Q: The target is a DUF2513 domain-containing protein from Brucella: MKLEIDLMRDLLLHIEESASDPISSLTDIVIPSWSKEQIDYHVLQAQEAGFLQAHIDTMPMPEDPMRIEVHYEVMRLTFAGHEFLSAIRQPKHWKVIKSGAKGLGLASLSAIGSFAQAYAKSQIEKHFGVQI

The starting binder is an antibody Fv, numbered sequentially along each chain: VH: EVQLVQSGAEVKKPGESLKISCKGSGYKFSKSTISWVRQMPGKGLEWMGFIYARYDTENYAPSFQGQVTISADKSISTAYLQWSSLKASDTAMYYCARLSQSGHRFYLDSWGQGTLVTVSS VL: DIQMTQSPSSLSASVGDRVTITCRASQSIYSYLAWYQQKPGKAPKLLIYAASSLQSGVPSRFSGSGSGTDFTLTISSLQPEDFATYYCQQDYDYPATFGQGTKVEIK

A model of the two together, with the target as the first chain:
Amino acid sequence: MKLEIDLMRDLLLHIEESASDPISSLTDIVIPSWSKEQIDYHVLQAQEAGFLQAHIDTMPMPEDPMRIEVHYEVMRLTFAGHEFLSAIRQPKHWKVIKSGAKGLGLASLSAIGSFAQAYAKSQIEKHFGVQI
Amino acid sequence: EVQLVQSGAEVKKPGESLKISCKGSGYKFSKSTISWVRQMPGKGLEWMGFIYARYDTENYAPSFQGQVTISADKSISTAYLQWSSLKASDTAMYYCARLSQSGHRFYLDSWGQGTLVTVSS
Amino acid sequence: DIQMTQSPSSLSASVGDRVTITCRASQSIYSYLAWYQQKPGKAPKLLIYAASSLQSGVPSRFSGSGSGTDFTLTISSLQPEDFATYYCQQDYDYPATFGQGTKVEIK
């Protein structure tokens, strides 16, 4: 299963938007244009990256042990999840970041996050004429 | 009742720009996606890409990346397909289609009537 | 990219015939397959989704089957209005590729 950075961004945006109620949790996230398997994989990746406060269980499917069944309760984004999202939230910035990440062959969330943070810093310095 | 209404047929010359439209009604435009599909004369269907207007997320098939721009204006429930410089090989029928409202699927459950684009010198 | 290969490219049949069209994916797409019908000069119309689920308003003579890599669209008793081109599409991964189409013609 391939990491889709557009799905990761939309997943984090969806969780942020949906998790305003501190009591509720998300158990079957639907994001248009993405399969259940893709969404489940990205929930796992986001938790491994430390972006989610969630409970996640995985198990082999009874009828096809080569497939996994994923059960999750996503409560909210962590601080790290919010920081990552802040760098990629703006659509015009995201278009630049995703193009640059593809051009550089960045394949991990850590590498993409570092690239996005560097881009955000350069935009702050350019806009305000200061060095951070 | 879901409807997708596309802009009318276009006759253009190579090098000209063009922006065609697809207006959606009968559903929440910002909560679904619009895909664009090309059909060259006498040929099959080619998926070009999508726009998810809620987060301004766009995605392209590799052969269309950098060749067209897909965009949306959710205030008027309209998706767009745009060329900065048309080629004769862009002559085709272009459909917009709505992604299914069933969760975890992206098959196309409603289609626009099509926009014929003819590019000739 | 996932290639979708339809067979046959065209066929001739008579009204009342049982027609079978196949679609093969270059990798497993589980049940993420849709079938569309397109008549000349018209937009495609969704027939089958999730490999075997019939879209609302589609006649019950249309059925879909298969999972993994091999899929079949069956028209149990061909009607005059069924002469069209049929396309499969995978909706598992981007780009959401179509098969090349199967033209069903009057014999």

Where do they meet?

A: All structures and outcomes here are computed by a model, not measured. Heavy-chain CDR-H2 meets the target's helical residues D6, R9, D10, L13, E17, P91, K95 and K98. CDR-H3 lies along the target stretch from D28 to K36, and the light chain reaches target W34, Q38 and R67.

Q: Heavy-chain Y55 touches target R9, D10, L13 and E17, and heavy-chain T57 touches target D6, R9 and D10. Does Y55D+T57S disrupt association?

A: Yes, severe disruption is predicted, with no reliable placement of the binder. Aspartate may be repelled by target D10 and E17, though the trial doesn't separate the swaps.

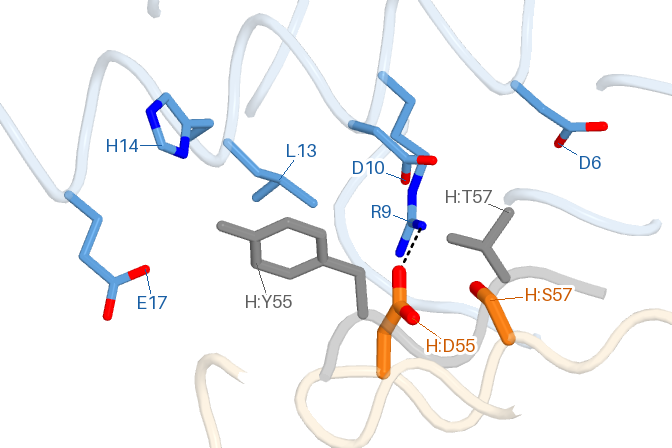
Heavy-chain Y55D+T57S, old side chains gray and new orange, with target D6, R9, D10, L13 and E17 in blue. Only one of the repeated predictions is pictured each time, with dashes for its possible hydrogen bonds; some don't hold up in repeat predictions, and the text doesn't count them.

Q: Heavy-chain L99 rests on target P32 and S33. Light-chain Y30 meets target R67, while light-chain Y32 grazes target K36 and E37. Should heavy-chain T57H+L99Y with light-chain Y30N+Y32N improve the binder?

A: No, expect a steep decline. The histidine hydrogen-bonds to target D6 and D10, and both asparagines to target E37, but heavy-chain 57 loses target R9 and light-chain D93 loses target Q38. The new bonds apparently cannot compensate.

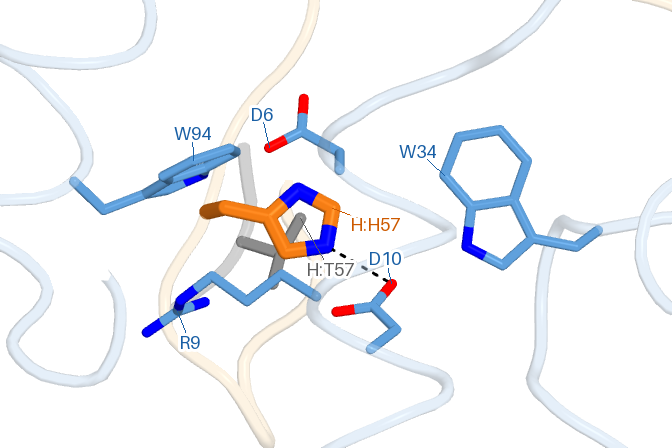
Heavy-chain T57H beside target D6, R9 and D10.

Q: Heavy-chain F50 lies against target S33 and W34, and light-chain Y92 brushes target S35. Is binding worse or better with heavy-chain F50S+T57K and light-chain Y30S+Y92Q?

A: Much worse, most likely, and no convincing complex emerges. Removing three aromatic rings may cost packing, and lysine may sit badly near target R9.

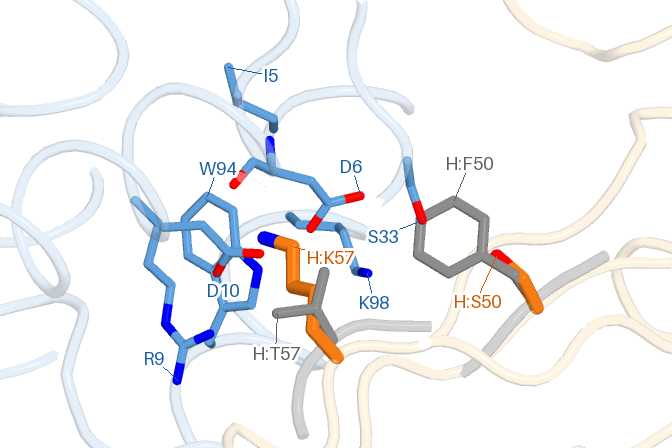
Heavy-chain F50S+T57K overlaid on the starting pose, near target D6, R9, D10 and S33.

Q: Heavy-chain R54 forms a salt bridge with target E17. Does R54S disrupt association?

A: Yes, the predicted loss is large, and the pose becomes uncertain. Serine is short and neutral, so this lone swap suggests that the charge pair is an anchor.

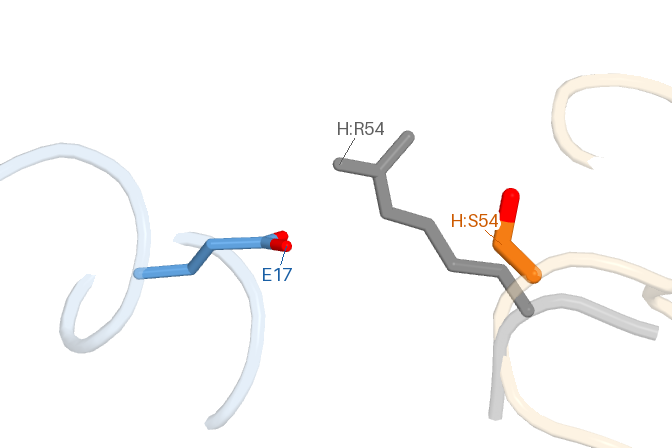
Heavy-chain R54S overlaid on the starting pose, with target E17.

Q: If we introduce heavy-chain F50W+Y55Q, changing the rings against target W34 and L13 respectively, should we expect improvement?

A: No, expect a sharp decline, without a dependable pose. Tryptophan may crowd the target loop, or glutamine may fit the helix poorly.

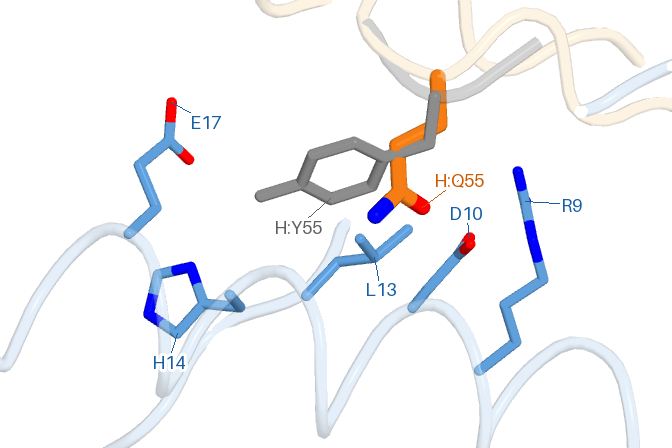
Heavy-chain Y55Q overlaid on the starting pose, with target R9, D10, L13 and E17.

Q: Heavy-chain Y52 leans on target P32. Does binding get worse or better with Y52N?

A: Worse, most likely. Asparagine only skims target D10 and P32, and heavy-chain E58 loses its backbone hydrogen bond to target K98. An aromatic ring probably covers the proline better.

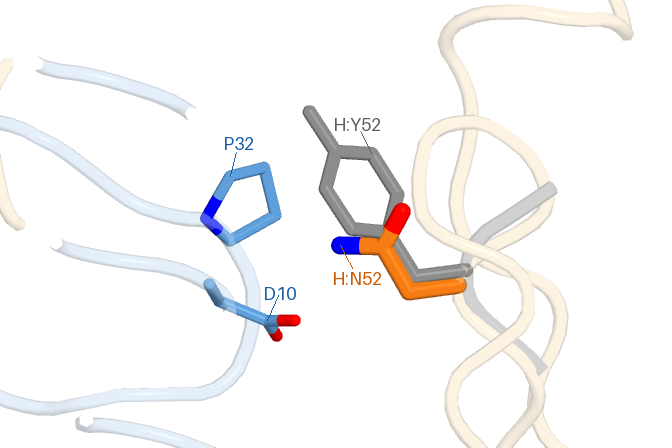
Heavy-chain Y52N with target D10 and P32.

Q: Heavy-chain G103, in CDR-H3, just reaches target V30. Does G103N disrupt association?

A: Yes, association is predicted to weaken. Asparagine finds no lasting contact, and heavy-chain L99 leaves target P32. The loop may need glycine's flexibility.

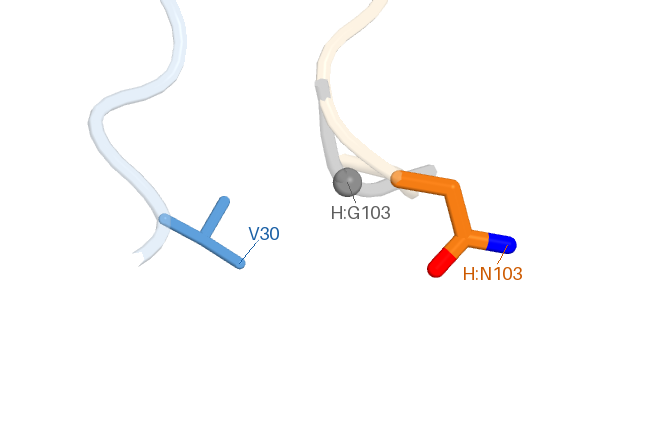
Heavy-chain G103N with target V30.

Q: Heavy-chain Y52 and D56 rest on target P32 and P91 respectively. Should Y52I+D56M improve things?

A: No, expect a large decline. Methionine keeps target P91, but isoleucine makes only glancing contacts, and neighboring hydrogen bonds to target E17 and K98 disappear. Losing the ring may unsettle CDR-H2.

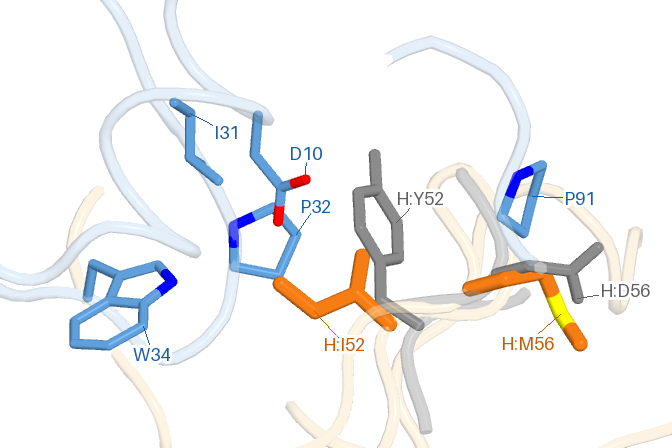
Heavy-chain Y52I+D56M with target D10, P32, W34 and P91.

Q: Heavy-chain E58 touches target K95 and makes a backbone hydrogen bond to target K98. Is binding worse or better with E58D plus light-chain Y92F, beside target S35?

A: Better, most likely, so this becomes the parent for further swaps. Aspartate forms salt bridges with both lysines, and heavy-chain Q65 gains a hydrogen bond to target K102, while phenylalanine stays peripheral. The shorter acid may position its charge better, although either swap could contribute.

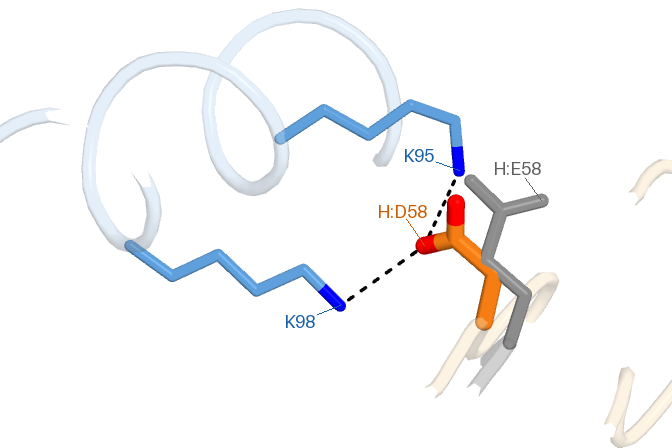
Heavy-chain E58D with target K95 and K98.

Q: Heavy-chain Y55 still covers target D10 and L13 and hydrogen-bonds to target R9 and E17. Does Y55N alone disrupt association?

A: Yes, heavily in the prediction, leaving no trustworthy pose. A polar amide may be a poor partner for hydrophobic target L13.

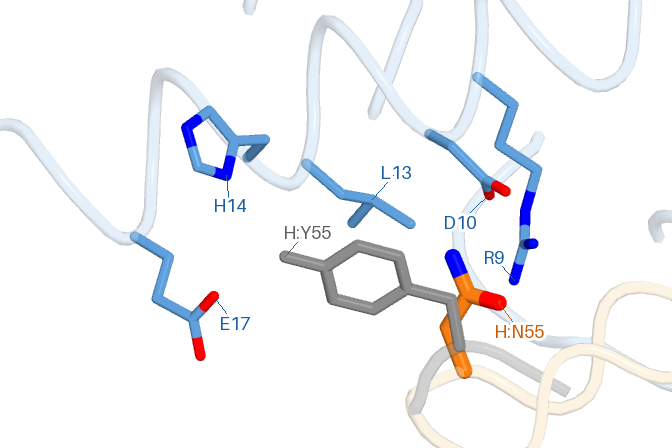
Heavy-chain Y55N overlaid on the parent's pose, with target R9, D10, L13 and E17.

Q: If we introduce heavy-chain R54K at the salt bridge to target E17, should the binder improve?

A: Yes, improvement is expected, and the parent now carries it. Lysine preserves the bridge, while heavy-chain Y52 gains packing against target D10 and heavy-chain F106 loses target S33. These contacts don't clearly explain lysine's advantage.

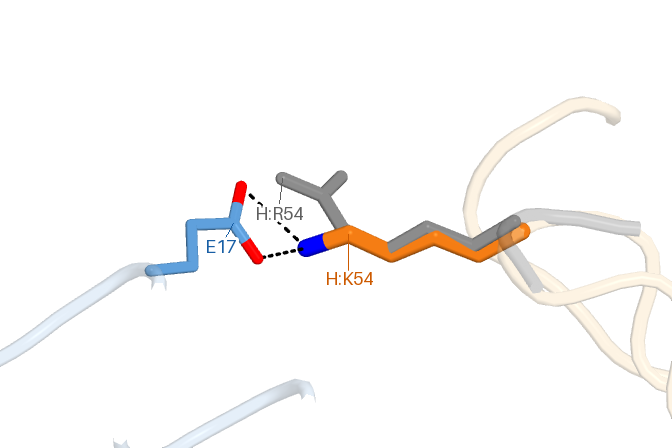
Heavy-chain R54K with target E17.

Q: Heavy-chain A53 has no stable contact, and heavy-chain D58 pairs with target K95 and K98. Light-chain Y30 meets target R67, and light-chain Y94 meets target K2, S33 and W34. Is binding worse or better with heavy-chain A53I+D58E and light-chain Y30S+Y94R?

A: Far worse, most likely. Glutamate bridges only to target K95, isoleucine and serine find no steady partner, and arginine keeps target S33 and W34 but loses K2. Several losses may add up.

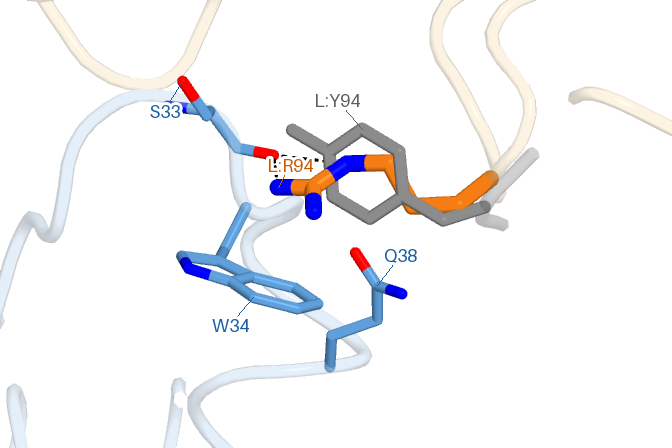
Light-chain Y94R with target S33, W34 and Q38.

Q: Heavy-chain K54 pairs with target E17, heavy-chain N59 hydrogen-bonds to target D6, and light-chain F92 and Y94 border target S33 to S35. Does heavy-chain K54I+N59G with light-chain F92R+Y94H disrupt association?

A: Yes, major disruption is predicted. Both heavy-chain interactions vanish, histidine lacks tyrosine's packing against target W34, and arginine hardly reaches target S35. The missing salt bridge is a plausible contributor, given heavy-chain R54S.

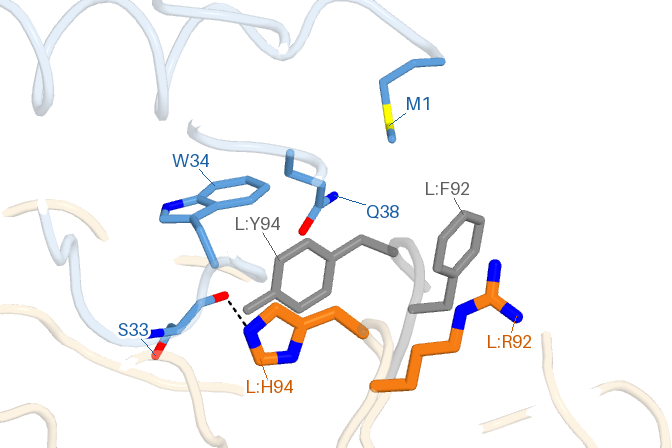
Light-chain F92R+Y94H with target M1, S33, W34 and Q38.

Q: Heavy-chain F106 sits against target W34. Should we expect F106H to improve the binder?

A: No, expect no meaningful change, so the parent stays. Histidine keeps that packing and hydrogen-bonds to the backbone of target P32 and W34, but light-chain Y94 loses its bond to target S33. Gains and losses may cancel.

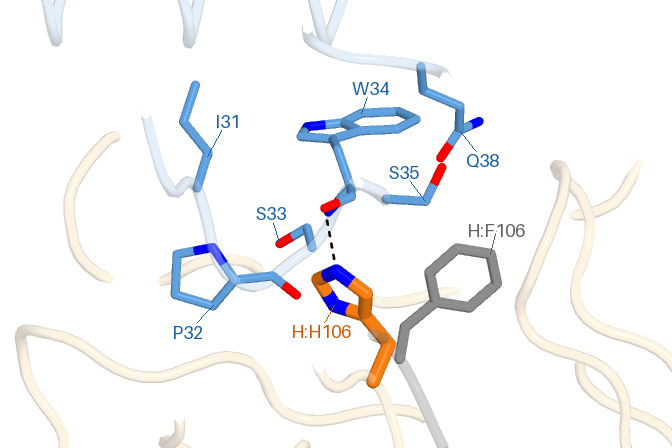
Heavy-chain F106H with target P32, S33, W34 and S35.

Q: Heavy-chain Y55 contacts target R9, D10, L13 and E17, and heavy-chain D56 contacts target P91 and K95. Heavy-chain S100 and light-chain A96 have no steady target partners. Is binding worse or better with heavy-chain Y55T+D56E+S100G and light-chain A96S?

A: Better, most likely, and all four are kept. Threonine gives up target E17, retains R9 and L13, and adds a hydrogen bond to D10. Glutamate stays on target P91. Threonine's methyl group may supply packing that aspartate, asparagine and glutamine cannot, but the other swaps could matter too, perhaps through loop shape.

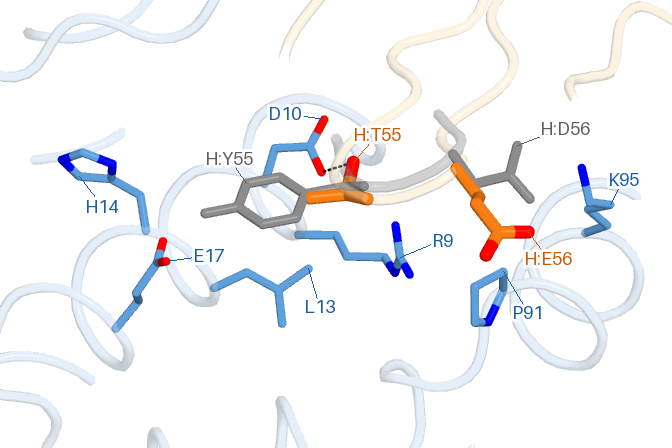
Heavy-chain Y55T+D56E with target R9, D10, L13, E17, P91 and K95.

Q: Which design is best overall?

A: The one carrying heavy-chain R54K+Y55T+D56E+E58D+S100G and light-chain Y92F+A96S, predicted to be far better than the start: VH: EVQLVQSGAEVKKPGESLKISCKGSGYKFSKSTISWVRQMPGKGLEWMGFIYAKTETDNYAPSFQGQVTISADKSISTAYLQWSSLKASDTAMYYCARLGQSGHRFYLDSWGQGTLVTVSS VL: DIQMTQSPSSLSASVGDRVTITCRASQSIYSYLAWYQQKPGKAPKLLIYAASSLQSGVPSRFSGSGSGTDFTLTISSLQPEDFATYYCQQDFDYPSTFGQGTKVEIK

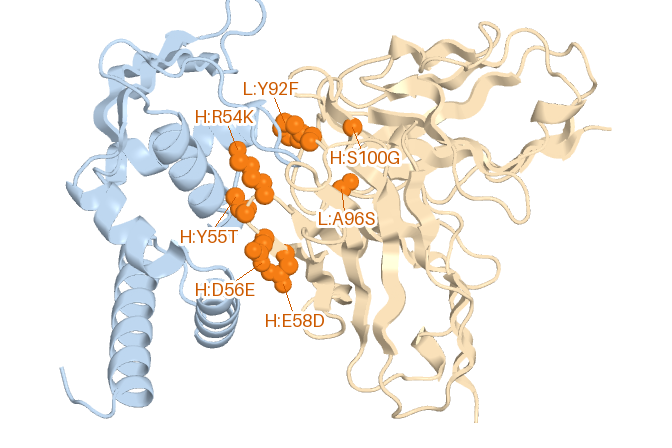
The final complex, target pale blue and binder pale orange, with changed side chains as orange spheres.

Q: What does this target want from a binder?

A: The predictions favor a CDR-H2 that matches the target's charges: a positive side chain at heavy-chain 54, preferably lysine, for target E17, and probably aspartate at heavy-chain 58 for target K95 and K98. They also favor tyrosine at heavy-chain 52 over target P32, and threonine or tyrosine at heavy-chain 55 to combine packing with hydrogen bonding.

Along the target loop, heavy-chain 106 accepts phenylalanine or histidine, and heavy-chain 103 prefers glycine to asparagine. Heavy-chain F50 and T57 and light-chain Y30 and Y94 seem worth keeping, though they change only in combined swaps. The predictions argue against neutralizing heavy-chain 54, putting aspartate or an amide at heavy-chain 55, and assuming that extra hydrogen bonds will repay lost packing.